Substitutions in a minibinder against an Ideonella acyl-CoA thioesterase

Target, an acyl-CoA thioesterase from Ideonella: MVPSLTPPSNQPLFEARRQVRFGDCDPAGIVYYPRYMDLINSVIEDWWAQAGLSWHAELPRRGLFTPLSHLETQFLRPSRMGDTLTATLWVESLQRSSIRLQLLLSAPGPHQERLVARVRQVCVDRDTQAPCAWPRDVRAQLSTWLPGAQPAG

Starting minibinder: MRMIITGKNAAEFYKKLKEAKELSDAFQAAGGQDASPEVIAEYRARFARFDAENPNFVHAPHRQQQ

Backbone model:
């Protein structure tokens, strides 16, 4: 249940860069924890787009959306204005009607983990507003992000 | 420190998230890190008060144990 501090070596990883901005910081000069929510959400959205299932096109075209059913974020080390952070996201597991993701946010170098998060999203039909199974083509696309599904390189 | 969203608390969580961002925006409008020491001290108190009034919004790193 504890989010991993080390990305797995046996599956595809999604990486994105984010820079801490002046407006992200609290009076102590470190990133205010609610500001990380926008960062986390933006990384998840970018990953869905990379997976070919963007929130603005492919999912709506199929009549689907993927609300969060669970998010847990642990804050490990403070980040400061001007820090450049790498977000690393991978698929933990894929269920019939849901997906679990892990996200690590880190600065360069060893022992620079800033935040870990574990996320669950549910496949929901827009018309019924109820959970539904991933369509076969969608499940196939998501499965390419699981261990052993996509060779390195 | 942890932030947790579930289906049961999502509406309340997002309401508090908005309130927290508004506090942060007000700090930035007052000058943020460039503000006077007196303004920074005022906002340190306001941020601490928000946390004290909203204990379920963020959980402390160490928790009570049985």
């Amino acid at each position: 249940m504890v989010p991993s501090l080390t990305p797995p070596s046996n599956q595809p990883l999604f990486e994105a860069r984010r820079q801490v901005r002046f407006g992200d910081c609290d009076p102590a000069g470190i990133v205010y924890y609610p500001r990380y929510m926008d960062l986390i959400n933006s990384v998840i959205e970018d990953w869905w787009a990379q997976a070919g299932l963007s929130w603005h096109a492919e999912l709506p075209r199929r009549g689907l959306f993927t609300p969060l059913s669970h998010l847990e974020t642990q804050f490990l080390r403070p980040s400061r204005m001007g820090d450049t952070l790498t977000a690393t996201l991978w698929v933990e597991s894929l269920q019939r009607s849901s997906i679990r993701l892990q996200l690590l946010l880190s600065a360069p170098g060893p022992h620079q983990e800033r935040l870990v998060a574990r996320v669950r999203q549910v496949c929901v039909d827009r018309d019924t507003q109820a959970p539904c199974a991933w369509p076969r083509d969608v499940r196939a696309q998501l499965s390419t992000w699981l261990p052993g599904a996509q060779p390195a390189g | 420190m942890r932030m947790i969203i579930t289906g049961k608390n999502a509406a309340e969580f997002y309401k508090k998230l908005k309130e927290a961002k508004e506090l942060s925006d007000a700090f930035q409008a007052a000058g943020g890190q460039d503000a006077s020491p007196e303004v920074i001290a005022e906002y340190r108190a306001r941020f601490a008060r928000f946390d004290a009034e909203n204990p379920n919004f963020v959980h402390a790193p160490h928790r009570q144990q049985q």

All structures and effects on binding here are computed, not measured.

Design 1. With M3F and Y14L, predicted engagement of the target wanes. In the binder's first strand, M3 packs against target Y33, M37 and F75 and makes a backbone hydrogen bond with T73. F3 loses all of this and only grazes target N41. Neither residue at binder position 14 makes steady contact. The rigid ring at 3 is the likelier culprit, though the pairing prevents a firm assignment.

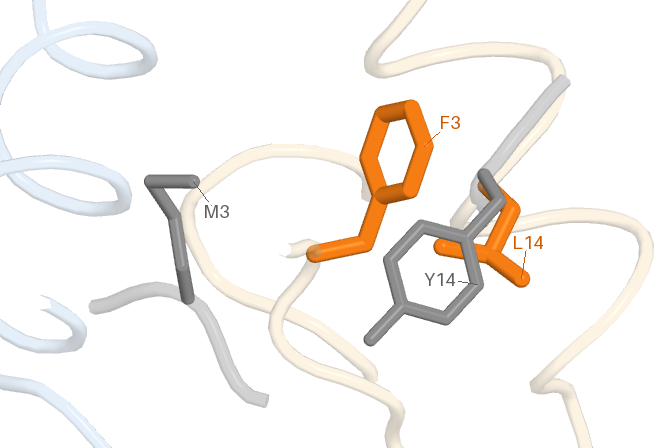
M3F and Y14L with the old binder laid onto the new pose, old side chains gray and new ones orange; target residues, blue in close-ups, are too distant to be drawn. The close-ups each come from a single predicted structure, whose polar contacts are dashed; only those that persist from model to model count as bonds in the text.

Design 2. Introduced into the binder's first helix, K21Y gives an improved predicted affinity. Lysine offers a salt bridge to target D38. Tyrosine packs against target P34, R35 and D38, and hydrogen bonds to their backbone and to the D38 side chain. Covering this stretch of helix appears to be worth more than the charge pair. This design becomes the baseline.

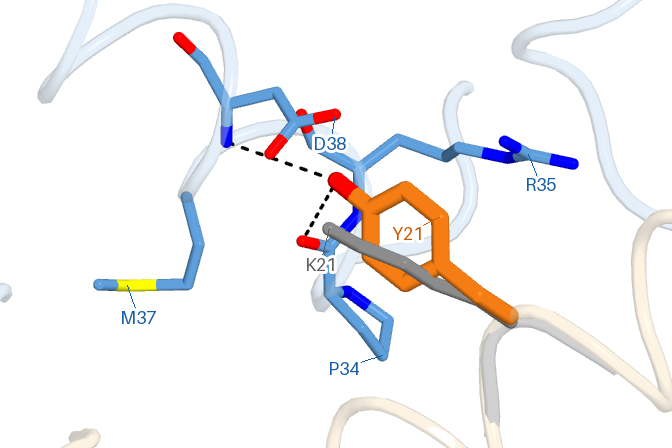
K21Y beside target P34, R35, M37 and D38.

Design 3. Following Y21R, the binder is predicted to bind far more weakly. Arginine restores the salt bridge to target D38 but gives up the tyrosine's packing and backbone hydrogen bonds, and binder G7 loses its bond to target S69. Both basic residues trail tyrosine, suggesting that ring packing matters more here than charge. Y21 stays.

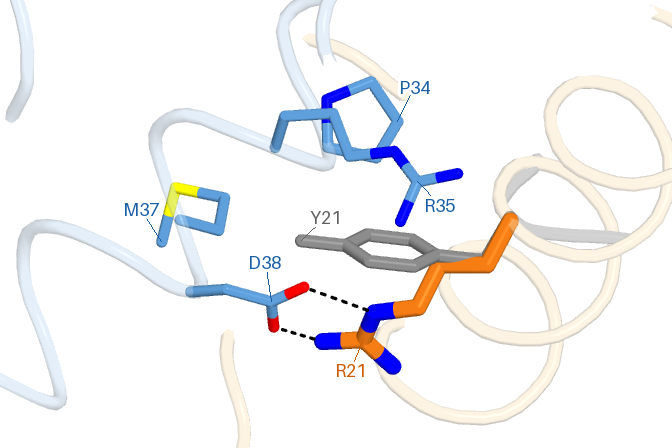
Y21R beside target P34, R35, M37 and D38.

Design 4. As a variant of the baseline, G7L is predicted to be about equally effective. This loop position after the binder's first strand keeps its backbone hydrogen bond with target S69, and leucine adds packing on the same residue. There is evidently room for a side chain but little reward, so G7 stays.

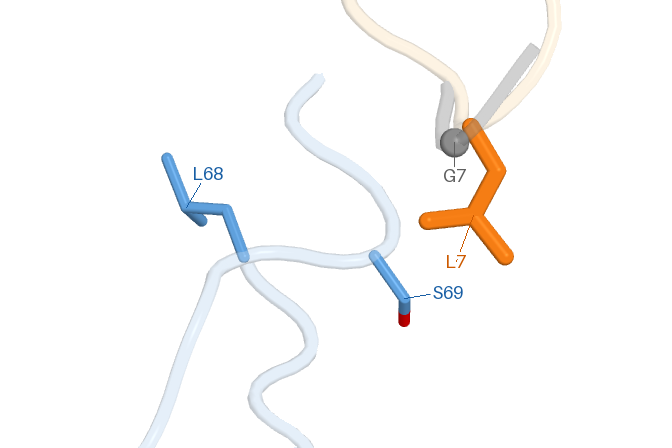
G7L beside target L68 and S69.

Design 5. For Q33M, in the loop between the binder's helices, predicted binding holds. Methionine packs against target F22 and G29 as glutamine does, but cannot donate the hydrogen bond to the D26 backbone. Meanwhile binder I5 gains a backbone hydrogen bond to target H70. The glutamine's bond seems dispensable, or its loss is offset. The baseline is unchanged.

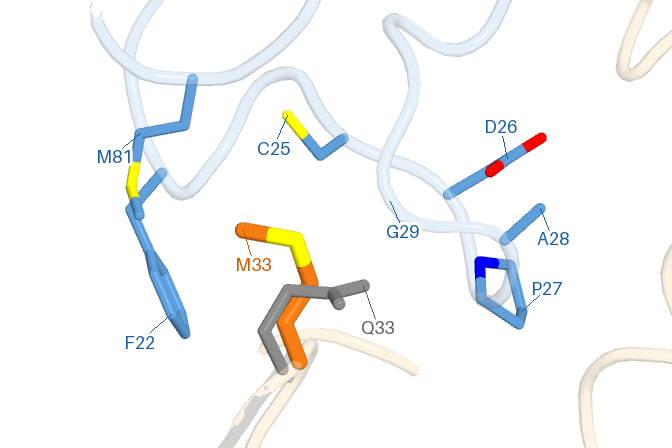
Q33M beside target F22, D26, P27 and G29.

Design 6. Within the binder's second helix, R44K leaves predicted affinity about the same. Arginine lies against target P27 and A28, lysine against P27 alone. Since the contact is packing, either long side chain probably serves. R44 is kept.

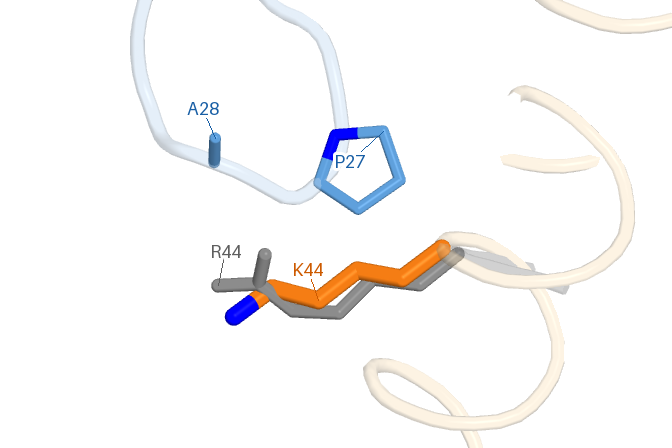
R44K beside target P27 and A28.

Design 7. With F50H, predicted engagement drops sharply. Either ring, in the binder's second helix, only brushes target Y32, so direct contacts don't explain it. Elsewhere, binder R2, G7 and L17 lose contacts with target Q74, S69 and M37 respectively, while binder A20 gains one with target Y33. Phenylalanine may support the binder's fold in a way the more polar histidine cannot. It stays.

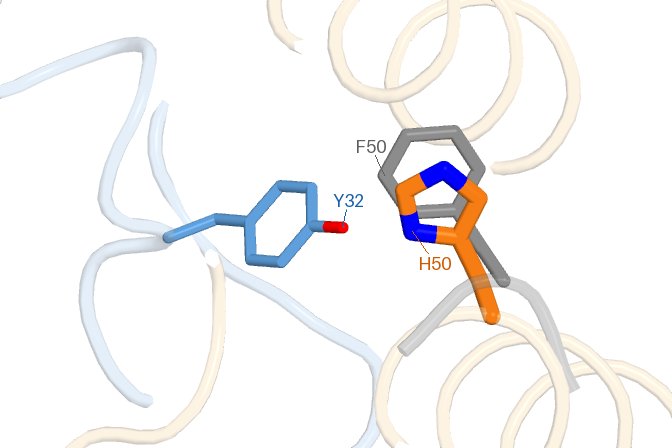
F50H beside target Y32.

Design 8. Introduced together into the second helix, I40E and D51E severely compromise predicted affinity. Binder I40 packs on target P27 and binder D51 hydrogen bonds to target Y33, whereas the glutamates hardly reach these partners. Binder R44 also loses target A28. A charge is plausibly a poor cover for proline, and the longer acid at 51 may be misaligned, but their effects cannot be separated. Neither is kept.

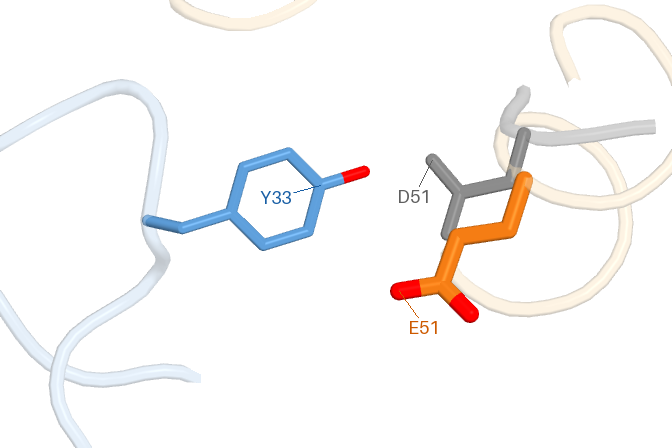
D51E beside target Y33.

Design 9. Following Q28S and I40W, predicted binding is much weaker, and no reliable pose emerges. In the baseline, Q28 of the first helix packs on target G23 and hydrogen bonds to the C25 backbone, while binder I40 rests on target P27. Serine may be too short, tryptophan too bulky, or both. The pair is dropped.

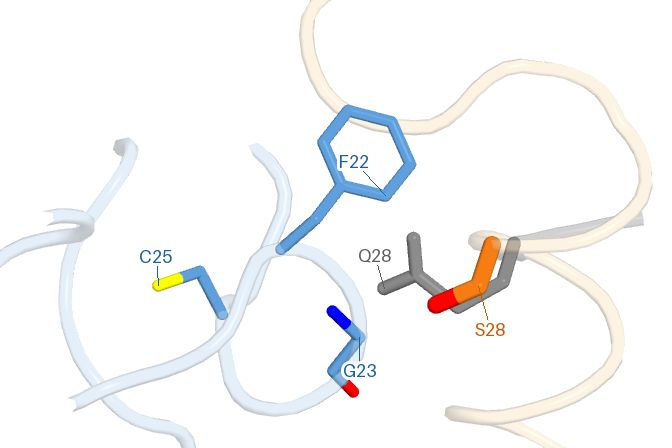
Q28S with target F22, G23 and C25.

Design 10. As a single variant of the baseline, D51I is predicted to be a far weaker binder. Its placement on the target is uncertain, so new contacts cannot be read. Isoleucine cannot make the aspartate's side-chain hydrogen bond to target Y33, which suggests that this bond matters, although an effect on the binder's fold is also possible. D51 stays.

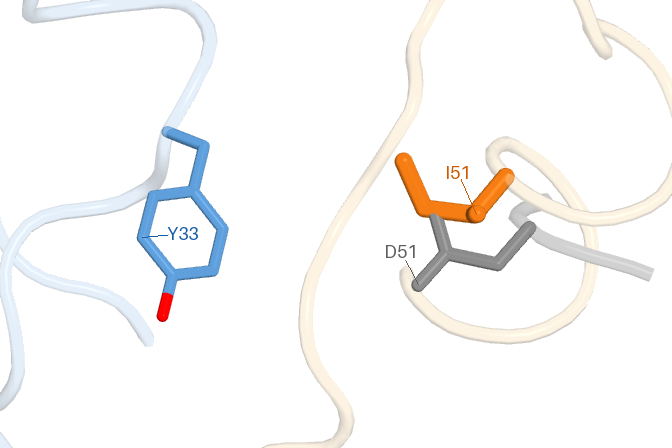
D51I with target Y33.

Design 11. For I5M with A20S, predicted binding improves. In the binder's first strand, M5 keeps the packing on target L68 and L71 and the backbone hydrogen bond with L71, and adds packing on H70. In the first helix, S20 sits against target Y32 and P34 just as alanine does. The flexible methionine's wider reach is the visible gain, but neither substitution is tested alone. Both enter the baseline.

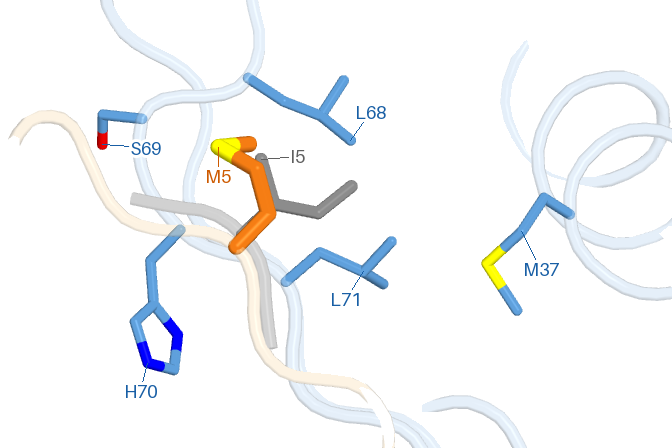
I5M beside target M37, L68, S69, H70 and L71.

Design 12. Within the binder, M5F and S24F together greatly decrease predicted affinity. F5 holds on to target L71 but loses L68 and H70. In the first helix, F24 spreads over target D24, C25, D26, Y32 and R35, sacrificing the serine's hydrogen bond to R35. Binder Q33 gains target C25, but binder D25 loses its salt bridge to R35, and Y21 its bonds to the R35 and D38 backbone. The added bulk may disrupt this polar network, though F5 could share the blame. Both are dropped.

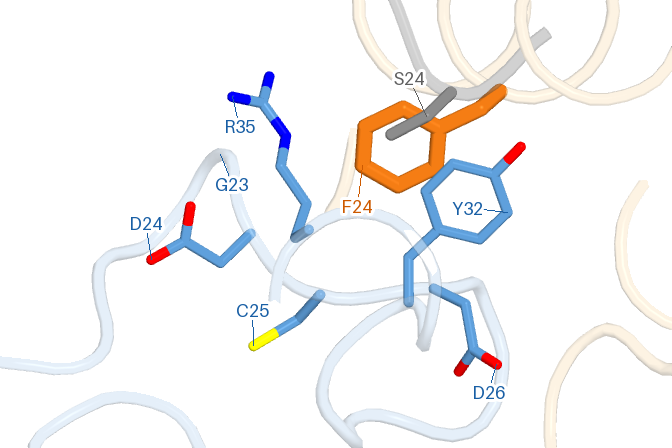
S24F beside target G23, D24, C25, D26, Y32 and R35.

Design 13. With F27W and V58F, predicted engagement falls steeply. In the first helix, W27 retains packing on target D26 and P27 and adds a hydrogen bond to the C25 backbone. In the binder's last loop, F58 reaches target P34 as well as Y33, but neighbouring F57 loses both. Binder Q33 also loses target G29, while binder Q28 and A60 gain contacts. The larger rings may displace useful neighbours, though neither is isolated. The baseline stands.

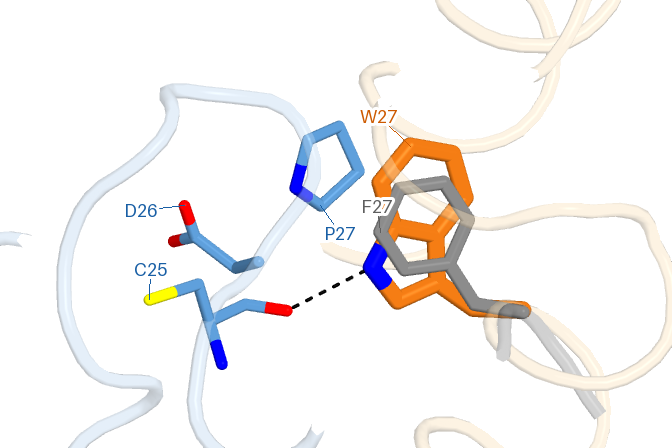
F27W beside target C25, D26 and P27.

Design 14. Introduced together, L17F and F47I give a much poorer predicted affinity, with no trustworthy pose. In the baseline, L17 of the first helix packs on target P34 and M37, and F47 of the second covers target D26, P27 and Y32. Both replacements are hydrophobic, so shape is the probable problem at one or both sites. Neither is kept.

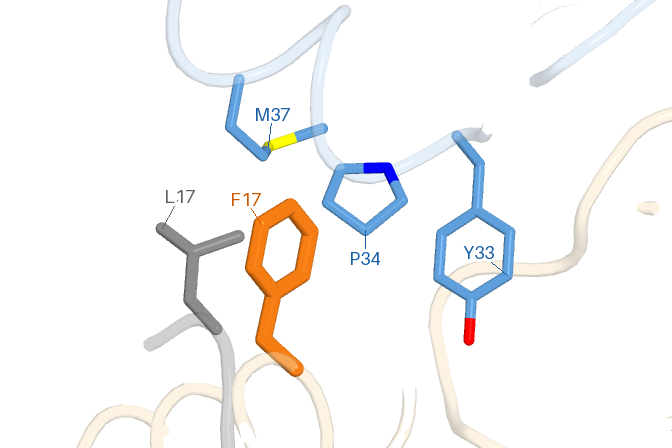
L17F with target Y33, P34 and M37.

Design 15. Following Y43H, in the second helix, the binder is expected to bind more weakly. Both side chains only skim target P27, so the local contacts say little. Binder D51 loses its packing on target Y33, hinting at a shift of the helix. Y43 stays.

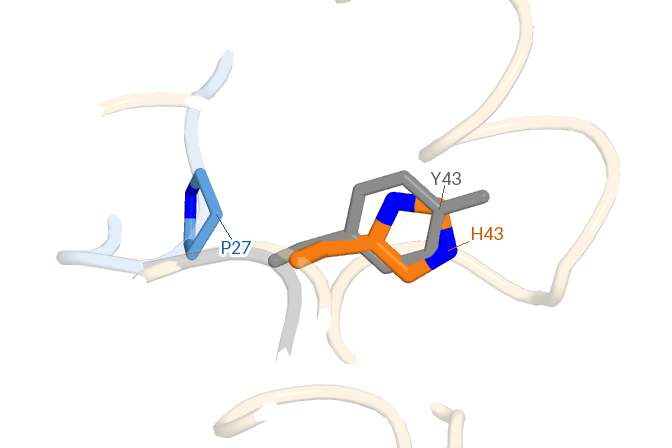
Y43H beside target P27.

Design 16. As a variant of the baseline, F47L with D51I is predicted to be a much weaker binder and cannot be placed with confidence. It removes the ring lying on target D26, P27 and Y32, along with the aspartate that bonds to and packs on target Y33. D51I alone has a similar effect in design 10, so this says little about leucine at 47. Both are dropped.

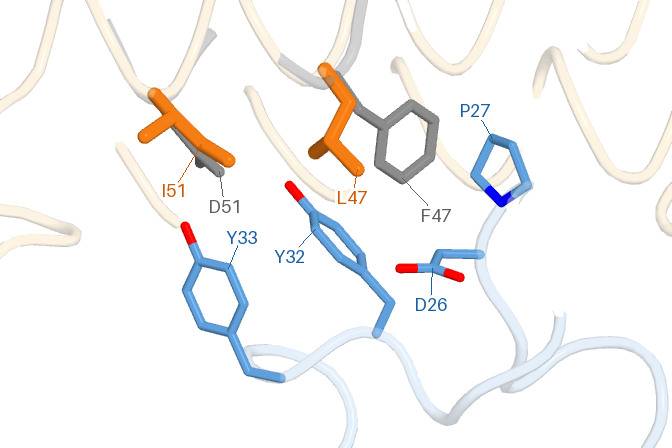
F47L and D51I laid onto the earlier design's pose, with target D26, P27, Y32 and Y33.

Design 17. For F27Y, predicted binding holds about steady. Tyrosine packs on target D26 and P27 as phenylalanine does, and the hydroxyl brings no new bond. Binder Y21 loses its side-chain bond to target D38 and binder Q33 its packing on target G29, at no clear net cost. F27 is kept.

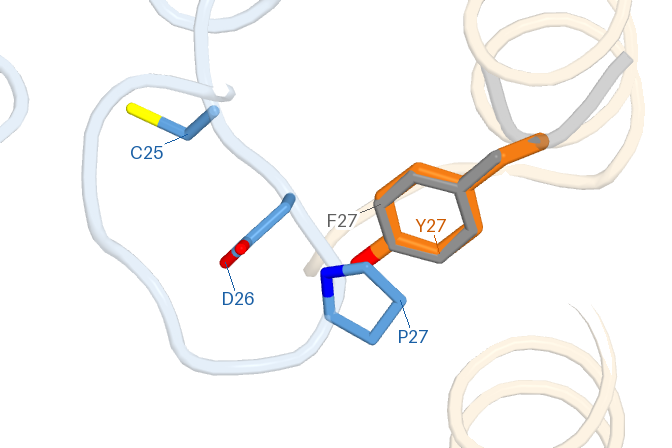
F27Y beside target C25, D26 and P27.

The best overall is design 11, which carries I5M, A20S and K21Y. It has a confidently modelled interface and is predicted to bind far better than the starting design: MRMIMTGKNAAEFYKKLKESYELSDAFQAAGGQDASPEVIAEYRARFARFDAENPNFVHAPHRQQQ

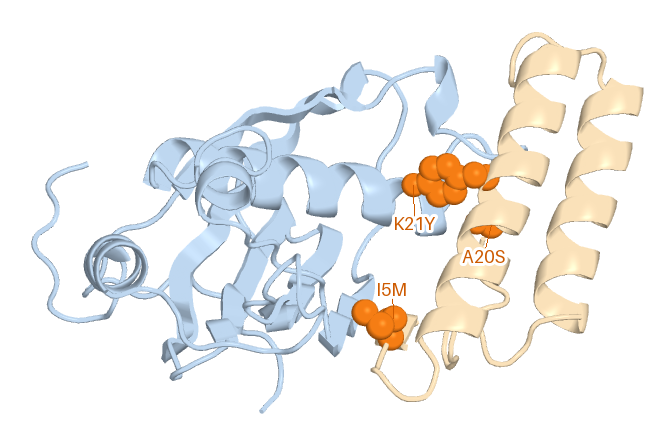
The whole final complex, with the target pale blue, the binder pale orange and side chains that differ from the start as orange spheres.

The predictions favor a binder strand that pairs, backbone to backbone, with target L71, T73 and F75, with flexible methionines at binder positions 3 and 5. Against the target helix from Y33 to D38, they favor tyrosine at binder 21 over either basic residue, and a hydrogen-bonding aspartate at 51. The best design also keeps leucine at 17, small serines at 20 and 24, the salt bridge from binder D25 to target R35, and F57 and V58 against target Y33.

Around the target's D26–P27 loop, the favored arrangement has phenylalanine or tyrosine at binder 27, with Q28, I40 and an aromatic F47, although those three are only changed in pairs. Binder positions 7, 33 and 44 tolerate the alternatives tried.

The predictions argue against isoleucine at binder 51 and histidine at 43 or 50, even though the last two hardly touch the target. They also discourage larger rings at 3, 5, 17, 24, 27, 40 and 58, with the caveat that each comes with a second substitution.